# Antibody substitutions against a DUF695 domain-containing protein

The target is a DUF695 domain-containing protein from Pseudomonadota.

Target sequence: MTTRAEALGRIVRTWKDEQRILWSYVPELPSQPARDATPWLTILRWEYDGSAHEGMPTAEANQHMLMLEAALGKIERPEFCVEAYRRIGAGIREFYFYIADRDKFLDEFNNCLAEDPRYPITLKFYKDEEWSELRDLISDFKDVT

Starting antibody Fv, with heavy (HC) and light (LC) chains each numbered sequentially: VH: QVQLQESGPGLVKPSETLSLTCTVSGFSDDDPNEHWVRQAPGKGLEWLGVITRYRVTFYNTPFTSRLTISVDTSKNQFSLKLSSVTAADTAVYYCARQDIPGTVHWGQGTLVTVSS VL: EIVLTQSPDFQSVTPKEKVTITCRASQSVESMLHWYQQKPDQSPKLLIKHASTLMSGIPSRFSGSGSGTDFTLTINSLEAEDAATYYCQQIYERPYTFGQGTKLEIK

This is the structural model for those sequences.
């Protein structure tokens, strides 16, 4: 289990094809001005081989994921890049950020990783001015705990 | 690109279970939310429920005791079962797939008539 | 649950005119409101998401505005193919709800 020391607030477990998925998420939406400042949902996805550990990463993969998390922590700050939720399990590690600007984020992201190993990650960006994806997740999980 | 098709019996007897399947074709990288919506003849749209990308289900209040929504990922299908039907359940039934960031794809709809 | 009330229920309009349809929510839904178009014997088609975001492929004569409880769908220069029933839908909280619909016909 790869939980950050500074967990996002709530942790929920779900199941996909008998494999456990752990979710960590901020349990409340930020204020409207804070949402307006960060209108881009950014999904960072790491696909890994979970076959040996019931969908969870190996210790080696997990250590590399922690290195990535440390780098991401350097760019997190209000009104620029805010982590909303994350998942681990069933062969997938994902981080969900809301960011202010795609080009500025990519510049800082690439700079922070300049001396890191090449991670097997992809990025996708979606306009989500109302933070609807976090809103849906909070609603979906309110009765699951 | 993404296409949805409802299938199932067009006629169901009162007190029986209405059963429909939505088959999804086309490619999407995202785990979607899968919705069912119905429309009685001459009436407006009524949201029935959703099975979310997180495999949590929510049903509209009048249907909580009668409705089951499920997914078969191996067949790219999701299903609706509505038990104990009456004439009031006669409607066109639509399946709908909601992708990130909230783009919605609708099936063409299928009429289900509840009649003895 | 959140009730959506549309106005008018029905409107007969001349081509090229501006059409305004309103949707009022029983409580704030912020900007979490969609507008759908439904032509006879067809499935609903999403026109506008989140109050004001025009979906890809939808003509620019359509626009949406509002937040909180009061929302407006505008067709700036009506075309004959715009004859349809229009629905608002809130996606702020479950259960999601639709307005009762507004039917537009061409004179």

All structures and effects on binding described here are computed predictions, not laboratory measurements.

## LC Y92F

Relative to the starting design, LC Y92F is predicted to bind about the same. LC Tyr92, in CDR-L3, rests against target Arg135, whereas phenylalanine only grazes it. The tyrosine hydroxyl seems to contribute little, and the starting design remains the running best.

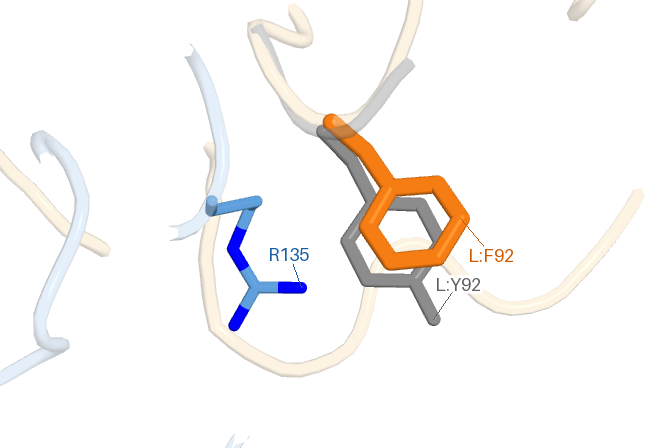
LC Y92F beside target Arg135, with the old side chain in gray, the new one in orange and the target in blue. The close-ups each come from a single predicted structure, whose polar contacts are dashed; the description keeps to bonds found in a majority of the models.

## LC S31T

When it comes to LC S31T, predicted binding stays about where it was. LC Ser31, in CDR-L1, lies against Glu130 in a target loop, and threonine forms a hydrogen bond to that glutamate. Such a bond may do little more than replace one to water. The substitution is not kept.

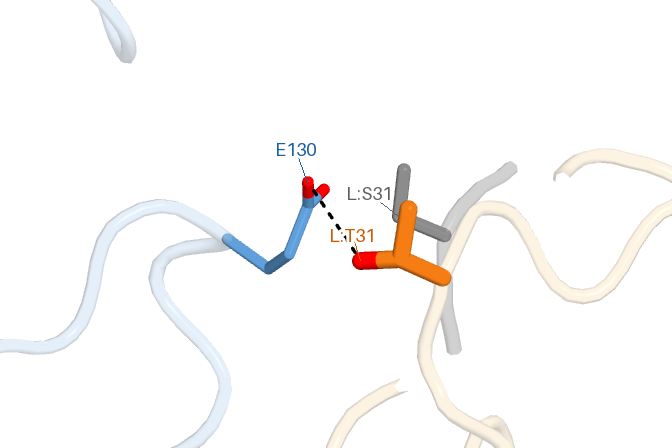
LC S31T beside target Glu130.

## HC G102H

Once HC G102H is in the sequence, predicted affinity is far higher. HC Gly102, in CDR-H3, has no persistent contact with the target. Histidine reaches a target helix, fitting against Ser132 and hydrogen bonding to Asp136. HC Pro101 also gains contact with target Asp128, and LC His50 with target Glu130, although some CDR-H2 packing and the salt bridge from LC Glu30 to target Arg35 disappear.

The gain plausibly comes from filling an unused space with a ring that can both pack and donate a hydrogen bond. This candidate becomes the running best.

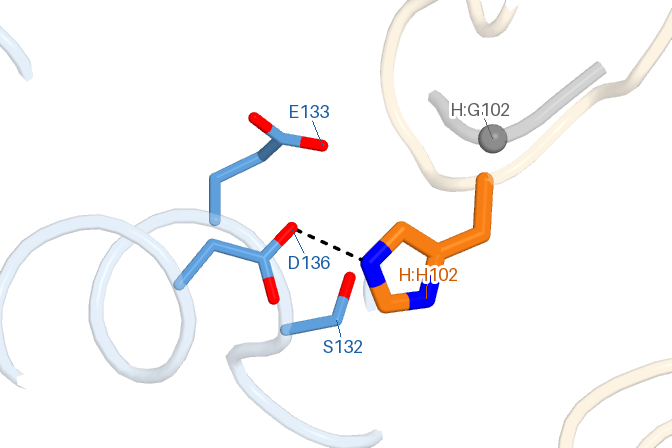
HC G102H with target Ser132, Glu133 and Asp136.

## HC Y54R and HC V56P

Relative to the running best, HC Y54R with HC V56P is expected to bind worse. In CDR-H2, HC Tyr54 sits on a hydrophobic patch of target Trp23, Leu137 and Phe141, while HC Val56 brushes its edge. The arginine keeps target Trp23 but turns to hydrogen bond with Tyr96 and pair with Glu133. The proline lies against target Thr14 and Phe141.

The antibody shifts on the target, and HC Arg53 and HC Ile100 lose their contacts with target Glu133. This rearrangement may outweigh the new interactions, but the candidate cannot show which substitution is responsible. The pair is set aside.

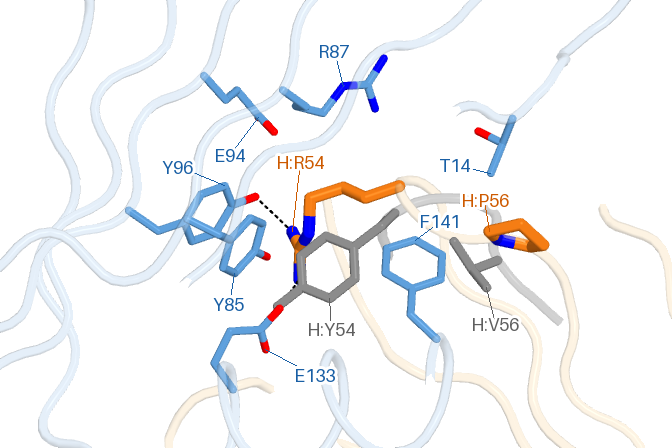
HC Y54R and HC V56P near target Thr14, Tyr96, Glu133 and Phe141, with the old binder superimposed on the new pose.

## LC H50R

With LC H50R, modelled binding is essentially unchanged. LC His50, in CDR-L2, touches target Glu130, whereas arginine forms a salt bridge with Asp128 in the same acidic loop. Meanwhile HC Pro101 loses its contact with that aspartate, and LC Met32 changes partners. The exchange appears to be an even one, and histidine stays.

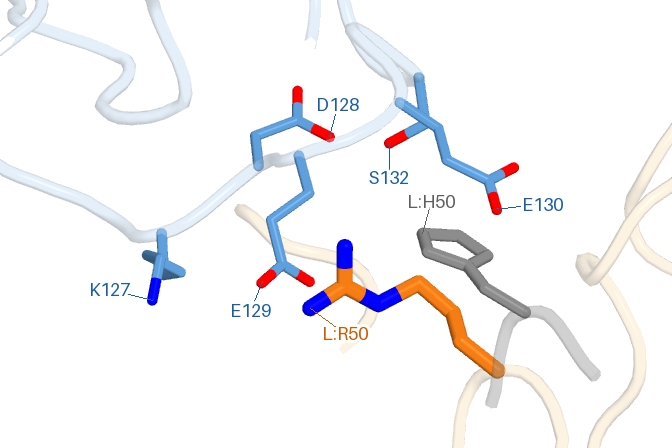
LC H50R beside target residues Lys127 to Glu130 and Ser132.

## HC I100F and LC R94L

Once HC I100F and LC R94L are introduced, predicted affinity is far lower. In the running best, HC Ile100 in CDR-H3 fits against target Tyr126 and Glu133, and LC Arg94 in CDR-L3 forms a salt bridge with target Asp140.

The candidate cannot be placed reliably on the target, so its contacts are unknown. Leucine cannot supply the lost charge, and phenylalanine may fit poorly where a branched side chain sat, but their effects cannot be separated. Neither is kept.

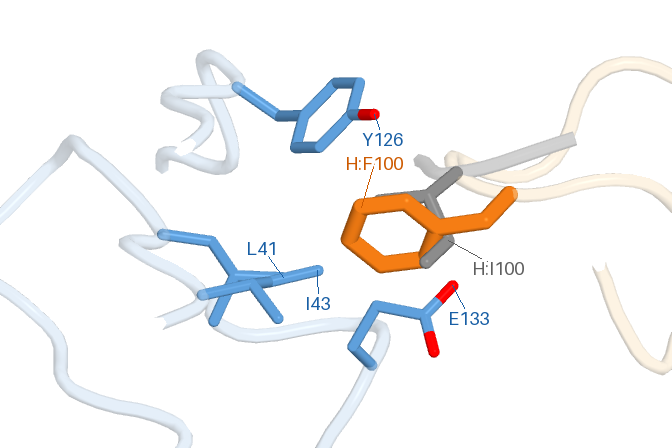
HC I100F with target Leu41, Ile43, Tyr126 and Glu133.

## HC P101Y and LC E30Q

Compared with the running best, HC P101Y with LC E30Q is predicted to bind far worse. HC Pro101, in CDR-H3, contacts target Tyr126 and Asp128, and tyrosine retains only the former. In CDR-L1, the salt bridge from LC Glu30 to target Arg135 gives way to a glancing contact from neutral glutamine.

HC His102 also loses its hold on target Ser132 and Asp136. A disturbed CDR-H3, the missing charge or both could explain the decline, and the running best stands.

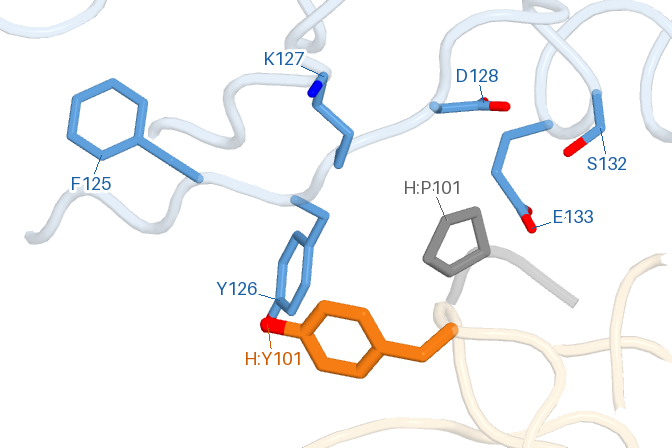
HC P101Y near target Tyr126, Asp128, Ser132 and Glu133.

## HC D99G

As for HC D99G, computed binding stays about level. HC Asp99, in CDR-H3, has no stable partner on the target, and glycine scarcely reaches target Glu133. HC His102 loses its packing against target Ser132 but keeps its hydrogen bond to Asp136, hinting that the bond matters more. The substitution is not carried forward.

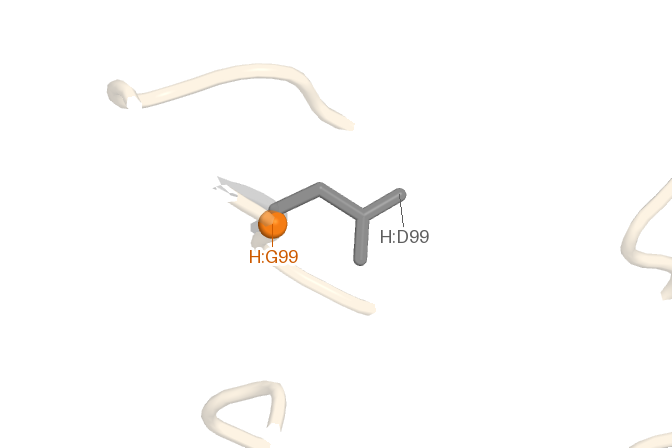
HC D99G, with no target residue near enough to be drawn.

## LC S31R and LC Y92L

With LC S31R and LC Y92L in the sequence, predicted affinity is higher. LC Ser31 only skims target Glu130 in the running best, while the longer arginine lies along it and forms a salt bridge. At LC position 92, tyrosine and leucine both touch target Arg135 lightly, and leucine also brushes Ser139.

The new charge pair is the likelier explanation, though neither substitution is tested alone. Both enter the running best.

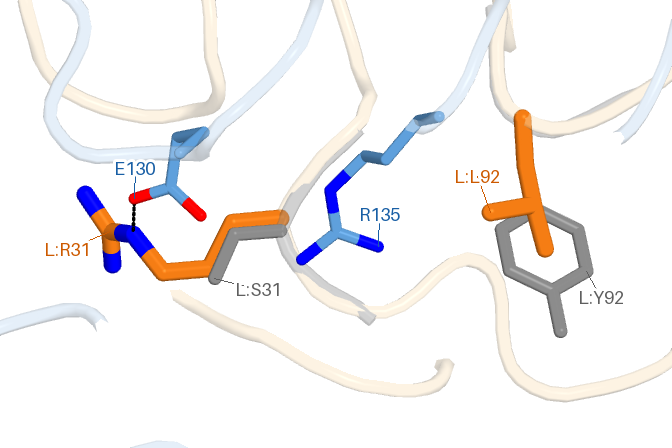
LC S31R and LC Y92L with target Glu130 and Arg135.

## HC Y54R

Relative to the running best, HC Y54R alone is predicted to bind better. Arginine preserves the tyrosine's contacts with target Trp23, Leu137 and Phe141, adds a hydrogen bond to Tyr85, and turns simple contact with Asp140 into a salt bridge. HC Thr52 gains a hydrogen bond to target Asp140, and LC Arg94 gains one to target Ser139.

Arginine seems suited to a hydrophobic patch with an acidic rim, since its aliphatic stem can pack while its tip pairs. The earlier loss with this substitution may therefore reflect the accompanying proline, although the light chain also differed. This candidate becomes the running best.

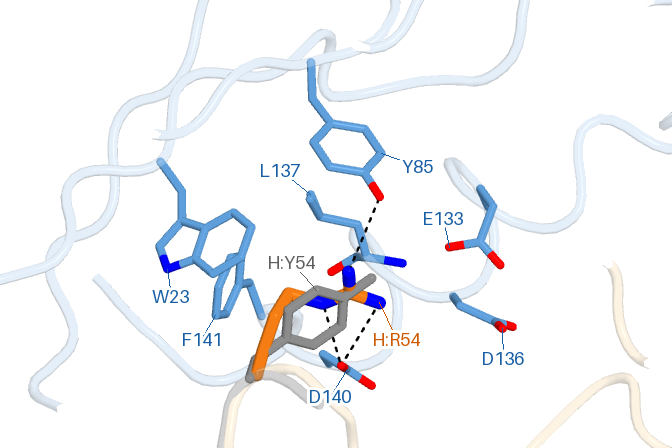
HC Y54R among target Trp23, Tyr85, Leu137, Asp140 and Phe141.

## HC R55G

When it comes to HC R55G, predicted binding hardly moves. HC Arg55, in CDR-H2, lies near the similarly charged target Lys16, and glycine makes no lasting contact. Any repulsion may be weak, or its relief offset by a more flexible loop. Arginine is retained.

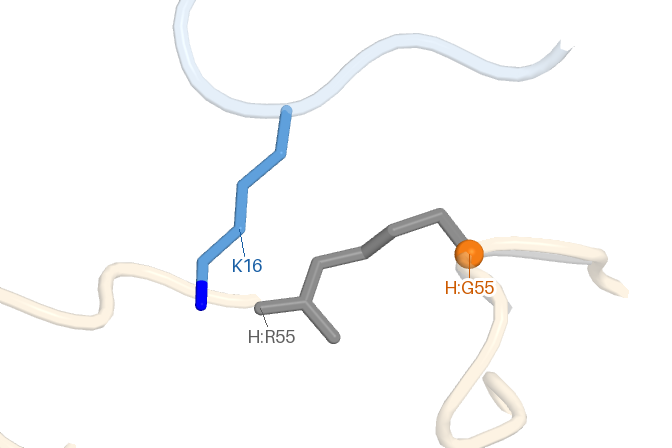
HC R55G beside target Lys16.

## HC P101W

Once HC P101W is in place, expected affinity is lower. Like tyrosine before it, tryptophan keeps the proline's contact with target Tyr126 but loses Asp128. The salt bridge from HC Asp30 to target Arg45 also disappears. Both aromatic variants are consistent with a need for compact, rigid proline to shape CDR-H3, and proline stays.

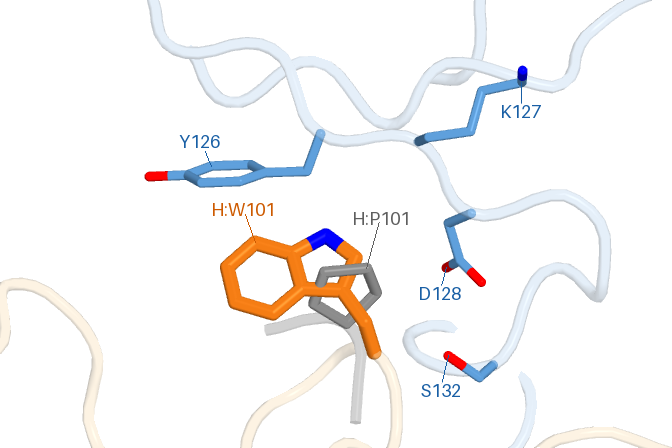
HC P101W with target Tyr126, Lys127, Asp128 and Ser132.

## HC E34R

Against the running best, HC E34R is modelled to bind about the same. Neither glutamate nor arginine at this CDR-H1 position engages the target consistently, which probably explains why reversing the charge matters so little. The substitution is not kept.

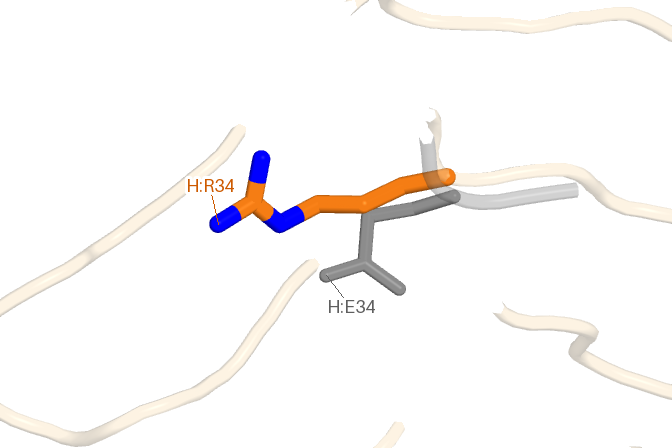
HC E34R, with no target residue close enough to appear.

## HC V56P and LC L92Y

With HC V56P and LC L92Y, predicted binding gets far worse. HC Val56 only grazes target Asp140 and Phe141, and proline settles more closely on the latter. The restored LC Tyr92, like leucine, makes marginal contact with target Arg135.

Elsewhere, the salt bridges from HC Asp31 to target Lys16 and from HC Arg53 to target Glu133 are lost, as is the hydrogen bond from HC Thr52 to target Asp140. Both candidates containing HC Pro56 fare worse, suggesting that it distorts CDR-H2, but neither isolates it. The pair is not kept.

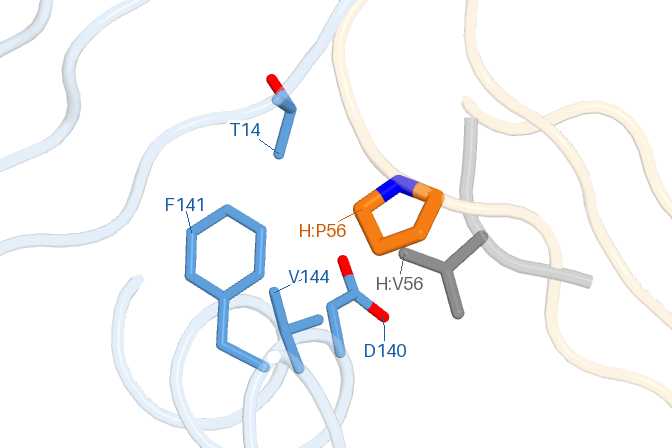
HC V56P with target Thr14, Asp140, Phe141 and Val144.

## The resulting design

The best design overall carries HC Y54R, HC G102H, LC S31R and LC Y92L. It is predicted to bind far better than the starting design, and its interface is modelled with confidence.

Its sequence is: VH: QVQLQESGPGLVKPSETLSLTCTVSGFSDDDPNEHWVRQAPGKGLEWLGVITRRRVTFYNTPFTSRLTISVDTSKNQFSLKLSSVTAADTAVYYCARQDIPHTVHWGQGTLVTVSS VL: EIVLTQSPDFQSVTPKEKVTITCRASQSVERMLHWYQQKPDQSPKLLIKHASTLMSGIPSRFSGSGSGTDFTLTINSLEAEDAATYYCQQILERPYTFGQGTKLEIK

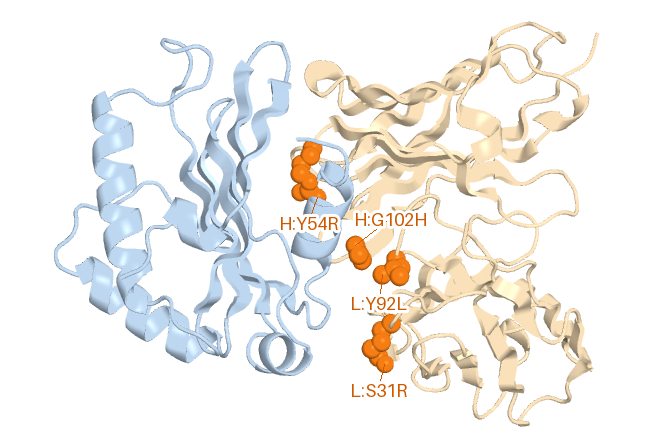
The whole final complex, with the target in pale blue, the binder in pale orange and side chains that differ from the start as orange spheres.

## What this target wants from a binder

The predictions favor hydrogen bond donors and positive charges placed along the target's acidic stretch from Glu130 to Asp140. The clearest evidence supports histidine at HC 102, reaching target Asp136, and arginine at HC 54, covering the hydrophobic patch while pairing with target Asp140. Arginine at LC 31, facing target Glu130, is favored in combination with leucine at LC 92.

Around these, the modelled interface rests on HC Ile100 and HC Pro101 against target Tyr126, and on complementary charges. HC Arg53 and LC Arg94 meet target Glu133 and Asp140, while HC Asp30, HC Asp31 and LC Glu30 meet target Arg45, Lys16 and Arg135, respectively.

The predictions disfavor large aromatics at HC 101. On the weaker evidence of paired substitutions, they also disfavor proline at HC 56, phenylalanine at HC 100 and loss of charge at LC 30 or LC 94. A new polar contact is not always enough, and the favored substitutions add one while largely preserving the interactions around it.